Researcher: The binder covers a patch of helices and adjoining loop on a tail assembly chaperone from unclassified Caudoviricetes.

The target is: MSKVSVSLEAYNELNKILDDYYNLMPYSFAGAYKLRAIQGIYNEEVKLEAISPEEAVKAICLGFEVMSREEQFLNKIEKELEELITERESFLNGNPVNNKRLRTIDDRLDTYKYILKIWKEIYAPNSKVFTE

The starting minibinder, of 80 residues, is: SKEEIRAMQKAEFSNFLRIVFGDKAEQLEEKLLNAVENDLESLGEVAKEAIQTLGVKDDEAASILGQEAKKKILEIFGLA

In silico complex, binder last:
């Protein structure tokens, strides 16, 4: 099982949360601080700004480390893609549809997809080839 | 006495559940205690289900947390 790669902001946020709950626990239950932190995340006792509750729980359970510069780049590109897809869907709900603006959005989407293709060719060229 | 020891264990168990599961502790206590008393082999799965009640959707994470909860419950009852 491998550690979860998280942003520096999430790394600091998770460590603070775990430290706070470790110090909060009654002496007899100090070893259960992770369970208590998970409960705090889901009952909204803790506000997570840099990481989703689902990813935070995985990070706490599996261990976490600061993501590499390459992973940060990939993460940023994927986030930009998600925002463009959302913008496109919002734009298509307009009536009538402005084809020039839609073309501009699609061109930007194609550009980000191309960047991801290049990134994978450089940094993950054979990720599935060596399963054996 | 044995009666006093078991009462203390149950009180500690109830307190542990309240701390870890918060508002859900009450609804989970009977099922977890029944597993401890009557079906110890099921405790891991019952604990995992309790973790999932908190909202943990990831199966691997729920399993890991369930085993941590099981470990503490067994320690409370002197079975670990």

Modeller: All structures and outcomes here are computed predictions, not measurements. Each step is compared with the parent, the best design so far.

Researcher: Which way does Glu60Met shift affinity?

Modeller: Sharply downward, by prediction. Glu60, in the binder's fourth helix, lies against target Met1 and Leu62. Methionine leaves no reliable binding pose, so the charge may matter.

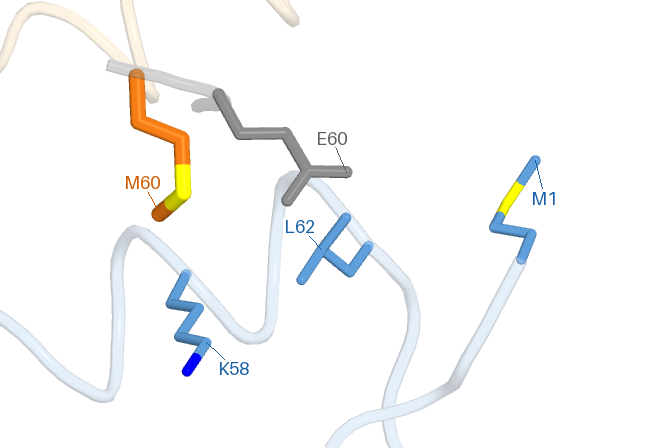
Glu60Met beside target Met1, Lys58 and Leu62, with the old side chain gray, the new orange and target residues blue. Throughout, dashed lines are the polar contacts of just the one model drawn; the text follows the consensus of the predictions, so the two can differ.

Researcher: True or false: Phe21His costs binding.

Modeller: True, with a large predicted loss. Phe21, in the first helix, only grazes target Gln39, which hardly explains why histidine unsettles the pose. Perhaps phenylalanine supports the binder's fold.

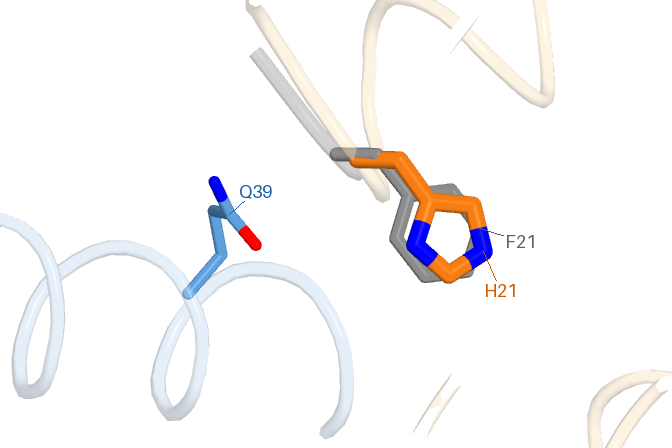
Phe21His beside target Gln39.

Researcher: How does Glu12Asp+Asn15Thr change affinity?

Modeller: It raises predicted affinity, making this the parent. In the first helix, the shorter Asp12 eases away from target Phe29, while Thr15 rests on the ring that Asn15 only brushed. Threonine's methyl may suit that aromatic surface, but neither replacement is isolated. Binder Val20 also gains a backbone hydrogen bond to target Gln39.

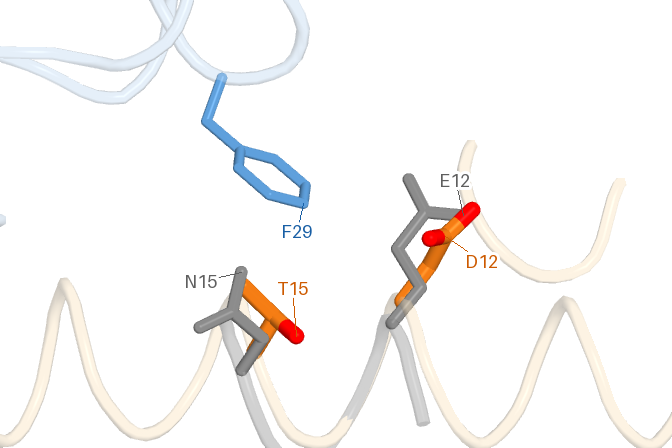
Glu12Asp+Asn15Thr beside target Phe29.

Researcher: Predict the direction for Asp12Ala+Val20Ile.

Modeller: Downward; modelled affinity drops steeply. The parent's Asp12 skims target Phe29, and its Val20 meets target Leu35 and Gln39. The variant cannot be placed confidently, and either replacement could be responsible.

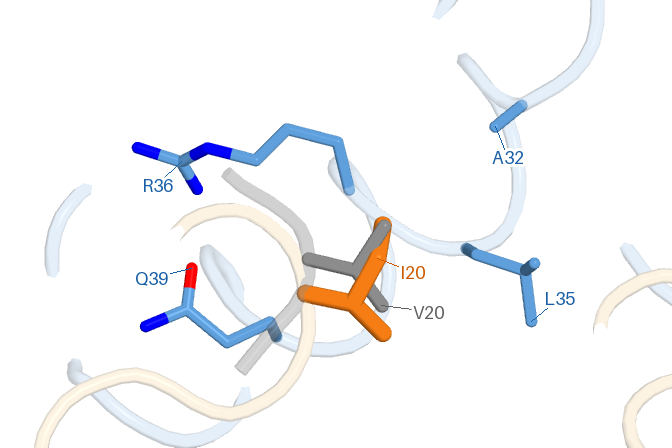
Val20Ile beside target Ala32, Leu35, Arg36 and Gln39.

Researcher: True or false: Gly22Tyr weakens binding.

Modeller: True, and severely in the prediction. This loop glycine hydrogen-bonds through its backbone to target Gln39. Tyrosine yields no dependable pose, possibly because the turn needs glycine's flexibility.

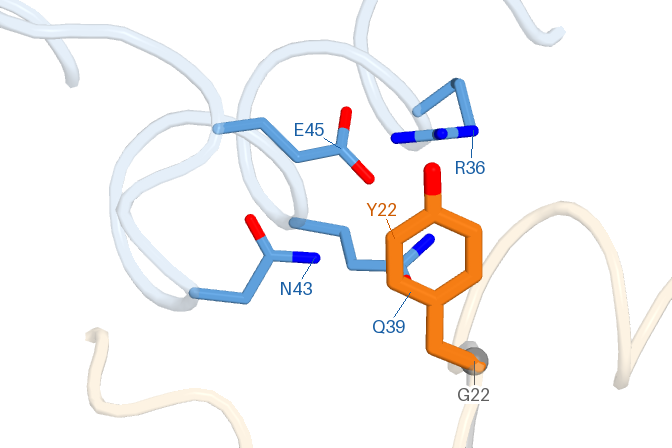
Gly22Tyr laid onto the parent's pose, near target Arg36, Gln39, Asn43 and Glu45.

Researcher: What does Glu60Asp+Ala69Ile do to affinity?

Modeller: It is predicted to lower it greatly. In the fourth helix, Glu60 now lightly touches target Met1 and Leu62, and Ala69 brushes target Leu35. The variant's placement is uncertain; a shorter acid, crowding by isoleucine, or both could be responsible.

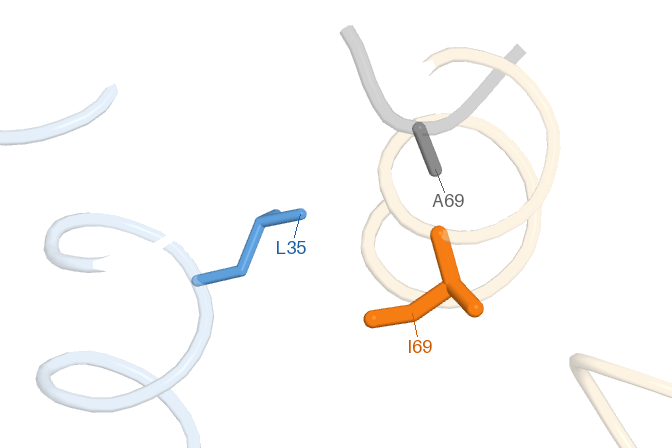
Ala69Ile beside target Leu35.

Researcher: Which way does Ile19Ser+Gly22Gln move affinity?

Modeller: Far downward, as modelled. Ile19, in the first helix, covers target Met25, Pro26 and Phe29. Serine gives up that nonpolar packing, and the pose shifts: both replaced residues trade backbone bonds to target Gln39 for contact with Arg36. Their separate effects are unclear.

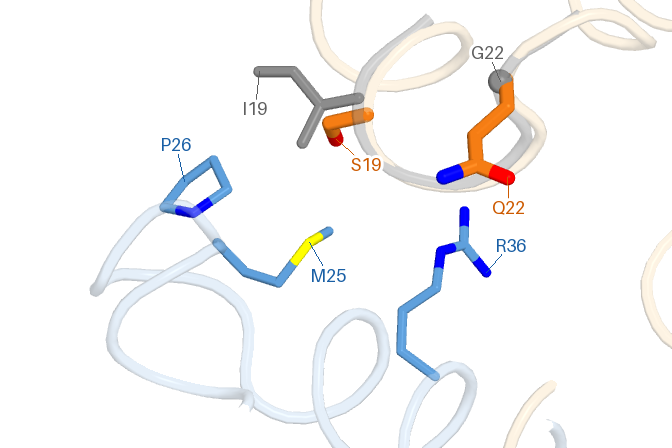
Ile19Ser+Gly22Gln near target Met25, Pro26 and Arg36, with the old binder laid onto the new pose.

Researcher: True or false: Ile19Glu sacrifices binding.

Modeller: True; the computed loss is large, and no convincing pose remains. A charge is probably a poor substitute for isoleucine against the target's greasy Met25, Pro26 and Phe29.

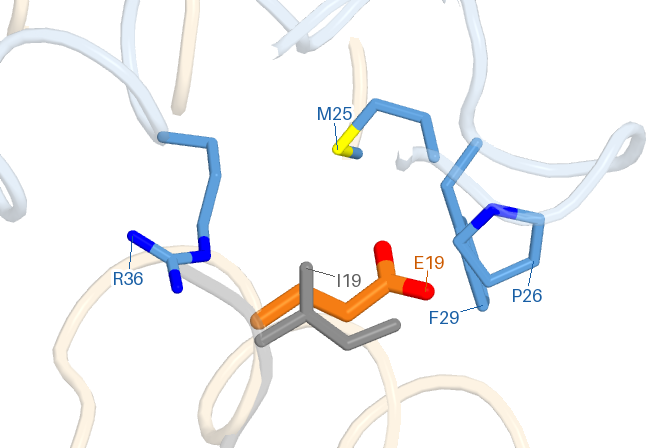
Ile19Glu laid onto the parent's pose, near target Met25, Pro26, Phe29 and Arg36.

Researcher: How does Ala61Tyr change affinity?

Modeller: It lowers predicted affinity sharply. Ala61, in the fourth helix, just reaches target Val57 and Cys61; tyrosine presses against Lys58 and Cys61. Binder Lys72 also moves from target Gly31 to Ser28 and Phe29. The added contacts don't explain the loss, though the ring may disturb the helix's seating.

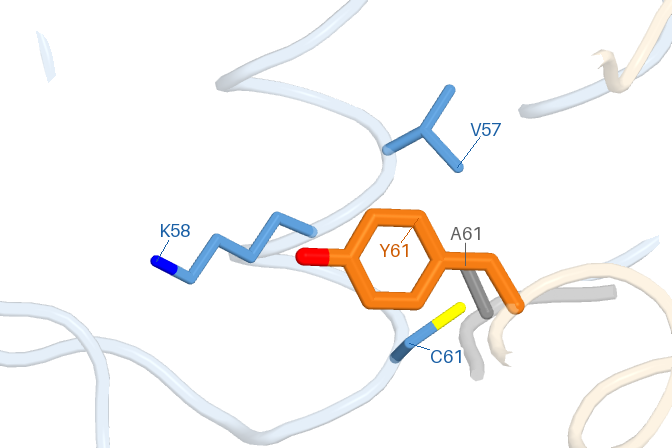
Ala61Tyr beside target Val57, Lys58 and Cys61.

Researcher: Predict the direction for Val56Leu.

Modeller: Downward; expected affinity falls a long way. Val56, in a binder loop, sits against target Tyr42. Leucine is also nonpolar yet gives no trustworthy pose, suggesting that shape matters here.

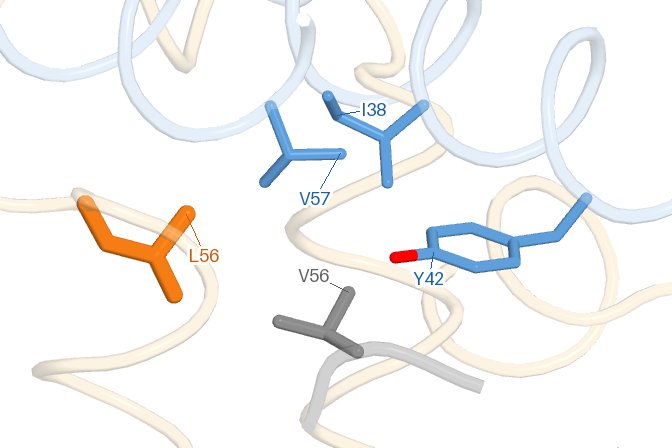
Val56Leu laid onto the parent's pose, near target Ile38, Tyr42 and Val57.

Researcher: True or false: Asp58Ser+Ile64Lys costs binding.

Modeller: True, with a heavy predicted loss and an unresolved pose. The binder's loop residue Asp58 meets target Lys58, and its fourth-helix Ile64 covers target Cys61. Removing an acid near lysine and charging a nonpolar contact could each hurt.

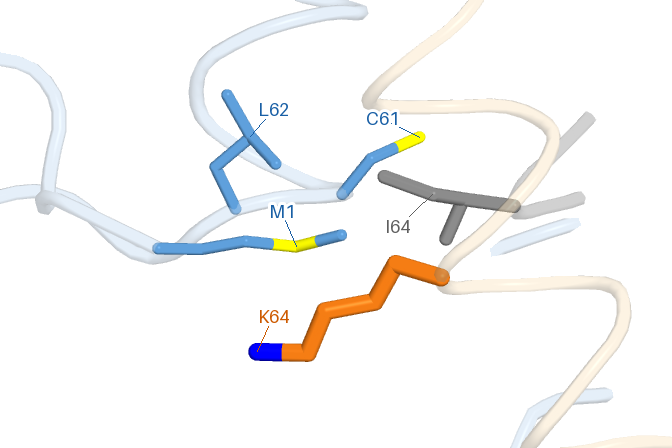
Ile64Lys beside target Met1, Cys61 and Leu62.

Researcher: How does Glu60Trp affect affinity?

Modeller: Modelled affinity drops greatly. Glutamate's light contact with target Met1 and Leu62 gives way to an uncertain pose. As with methionine, losing the acid near target Lys58 may outweigh any added nonpolar surface.

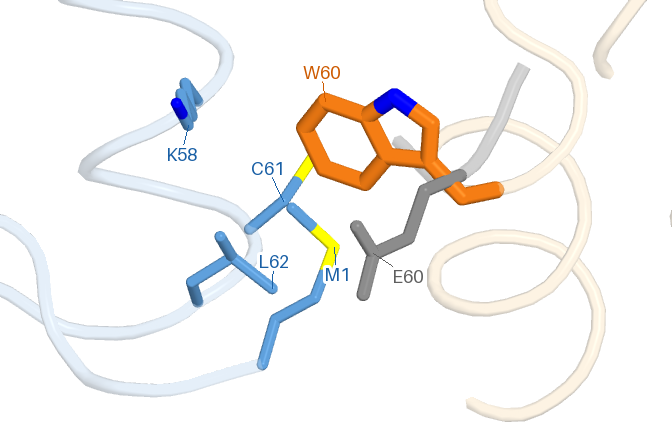
Glu60Trp beside target Met1, Lys58, Cys61 and Leu62.

Researcher: Which way does Val20Thr shift affinity?

Modeller: Steeply downward, by prediction. Threonine still meets target Leu35, but binder positions 19 and 20 lose their backbone bonds to target Gln39, despite contacts gained elsewhere. The shapes are similar, so the hydroxyl is probably unwelcome beside leucine.

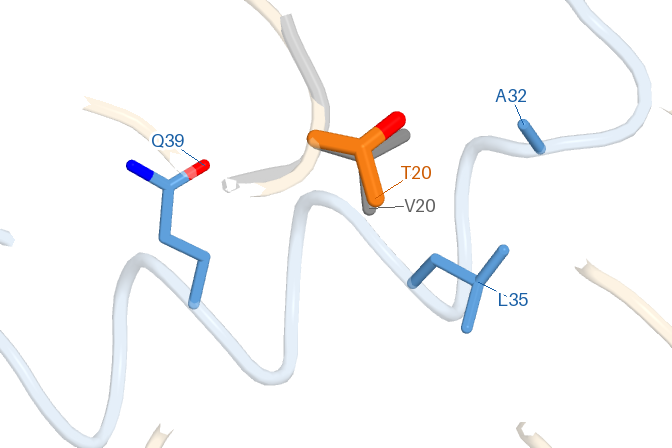
Val20Thr beside target Ala32, Leu35 and Gln39.

Researcher: True or false: Lys72Gln weakens binding.

Modeller: False; predicted binding improves, and this becomes the parent. In the fourth helix, lysine rests on target Gly31, whereas glutamine reaches Ala32 too. Binder Ala61 and Glu68 gain packing against target Cys61 and Leu35 respectively, and binder Gly55 forms a backbone bond to target Tyr42. A shorter, neutral side chain may let the helix settle closer.

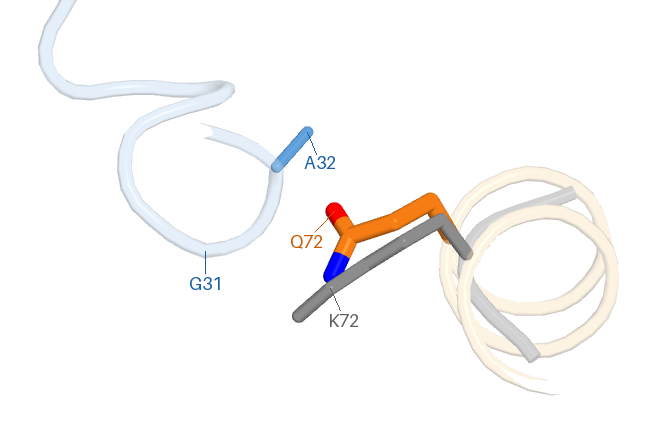
Lys72Gln beside target Gly31 and Ala32.

Researcher: How does Leu65Ala change affinity?

Modeller: It raises computed affinity and is carried forward. Leu65, in the fourth helix, presses on target Leu35, Ile38 and Cys61, which alanine only grazes. The backbone bonds from binder Gly22 and Gly55 go, but binder Asp12, Phe16 and Ile19 gain contact with target Phe29, Leu35 and Arg36 respectively. Less bulk may help the first helix seat.

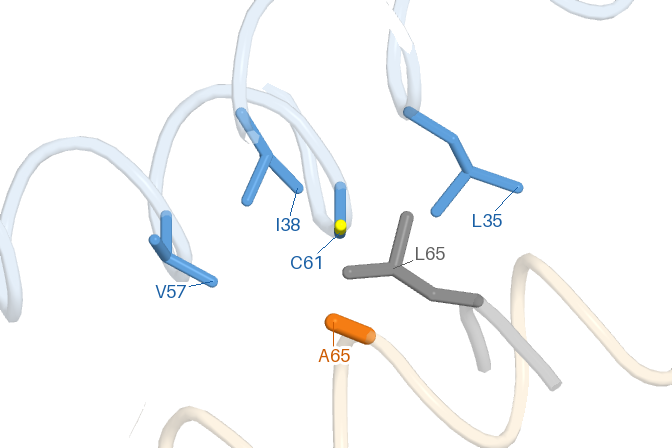
Leu65Ala beside target Leu35, Ile38, Val57 and Cys61.

Researcher: Predict the direction for Val20Ile alone.

Modeller: Neither; predicted affinity is about the same, so the parent stays. Isoleucine keeps valine's contacts with target Leu35 and Gln39 and adds Arg36, while binder Ile19 loses target Met25 and Arg36, apparently an even trade. This casts suspicion on Asp12Ala in the earlier pair, although the parent has since changed.

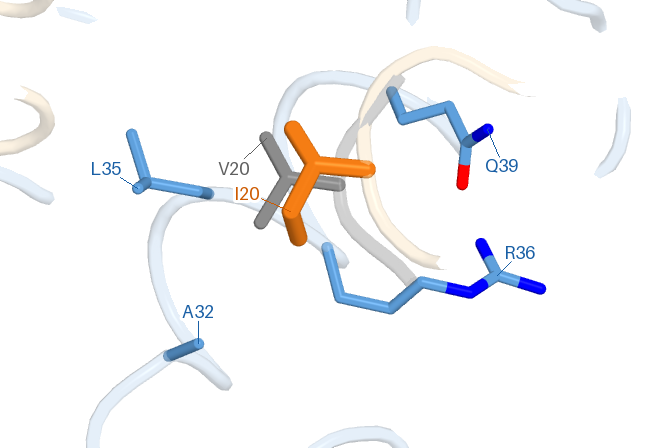
Val20Ile beside target Ala32, Leu35, Arg36 and Gln39.

Researcher: True or false: Val56Glu+Ala69Asp costs binding.

Modeller: True; the expected loss is large, with no credible pose. Binder Val56 and Ala69 lie against target Tyr42 and Leu35 respectively. Burying an acid at either contact could be costly.

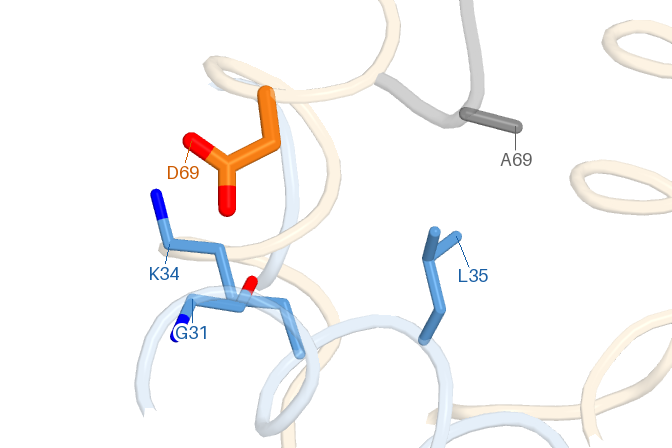
Ala69Asp laid onto the parent's pose, near target Gly31, Lys34 and Leu35.

Researcher: What does Glu68Tyr do to affinity?

Modeller: It leaves modelled affinity roughly unchanged, and the parent stays. In the fourth helix, tyrosine keeps glutamate's contacts with target Leu35 and Cys61 and adds Lys34. Binder Ile64 loses its packing against target Cys61, which may offset the gain.

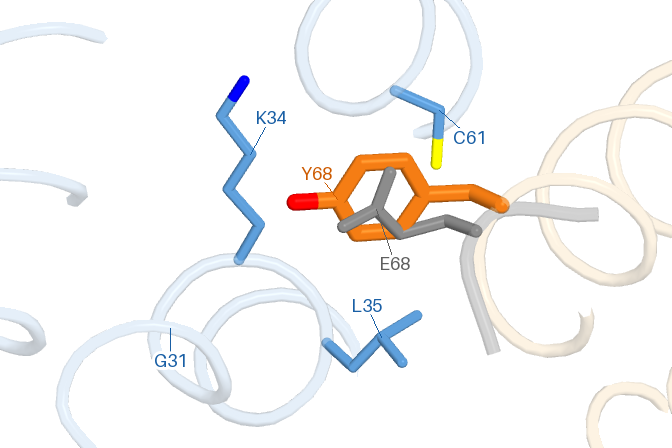
Glu68Tyr beside target Gly31, Lys34, Leu35 and Cys61.

Researcher: Which design ranks highest overall?

Modeller: The one carrying Glu12Asp+Asn15Thr+Leu65Ala+Lys72Gln, predicted to bind far better than the start, with a confidently modelled interface.

Its sequence is: SKEEIRAMQKADFSTFLRIVFGDKAEQLEEKLLNAVENDLESLGEVAKEAIQTLGVKDDEAASIAGQEAKKQILEIFGLA

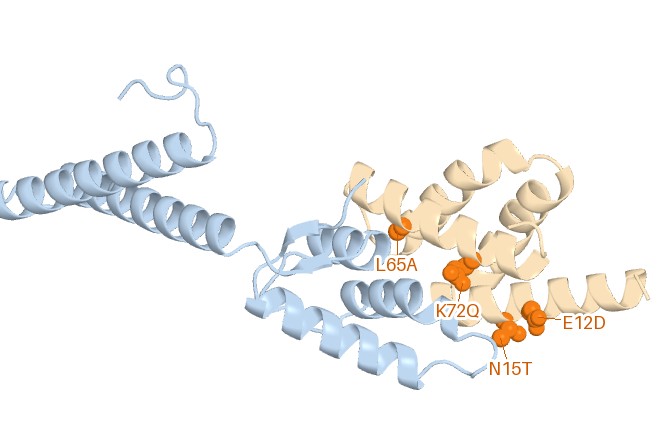
The final complex, with the target pale blue, the binder pale orange and side chains differing from the start as orange spheres.

Researcher: What does this target want from a binder?

Modeller: The predictions favor nonpolar Phe16, Ile19 and valine or isoleucine at 20 over the target's Met25, Pro26, Phe29 and Leu35, with backbone bonds to its Gln39. The binder's Asp12 and Thr15 are favored as a pair beside target Phe29, and its Val56 against target Tyr42.

Along the fourth helix, they favor small alanines at 61 and 65, neutral Gln72, and Glu60, which forms a salt bridge with target Lys58 in the final design. Binder Ile64 and Ala69 supply nonpolar contacts, though the evidence for them comes only from paired replacements.

They argue against polar or charged side chains at binder positions 19 and 20, bulk at 61, and replacing Phe21 or Gly22. Extra contact alone does not reliably raise predicted affinity; what seems to count is letting both helices sit against the target together.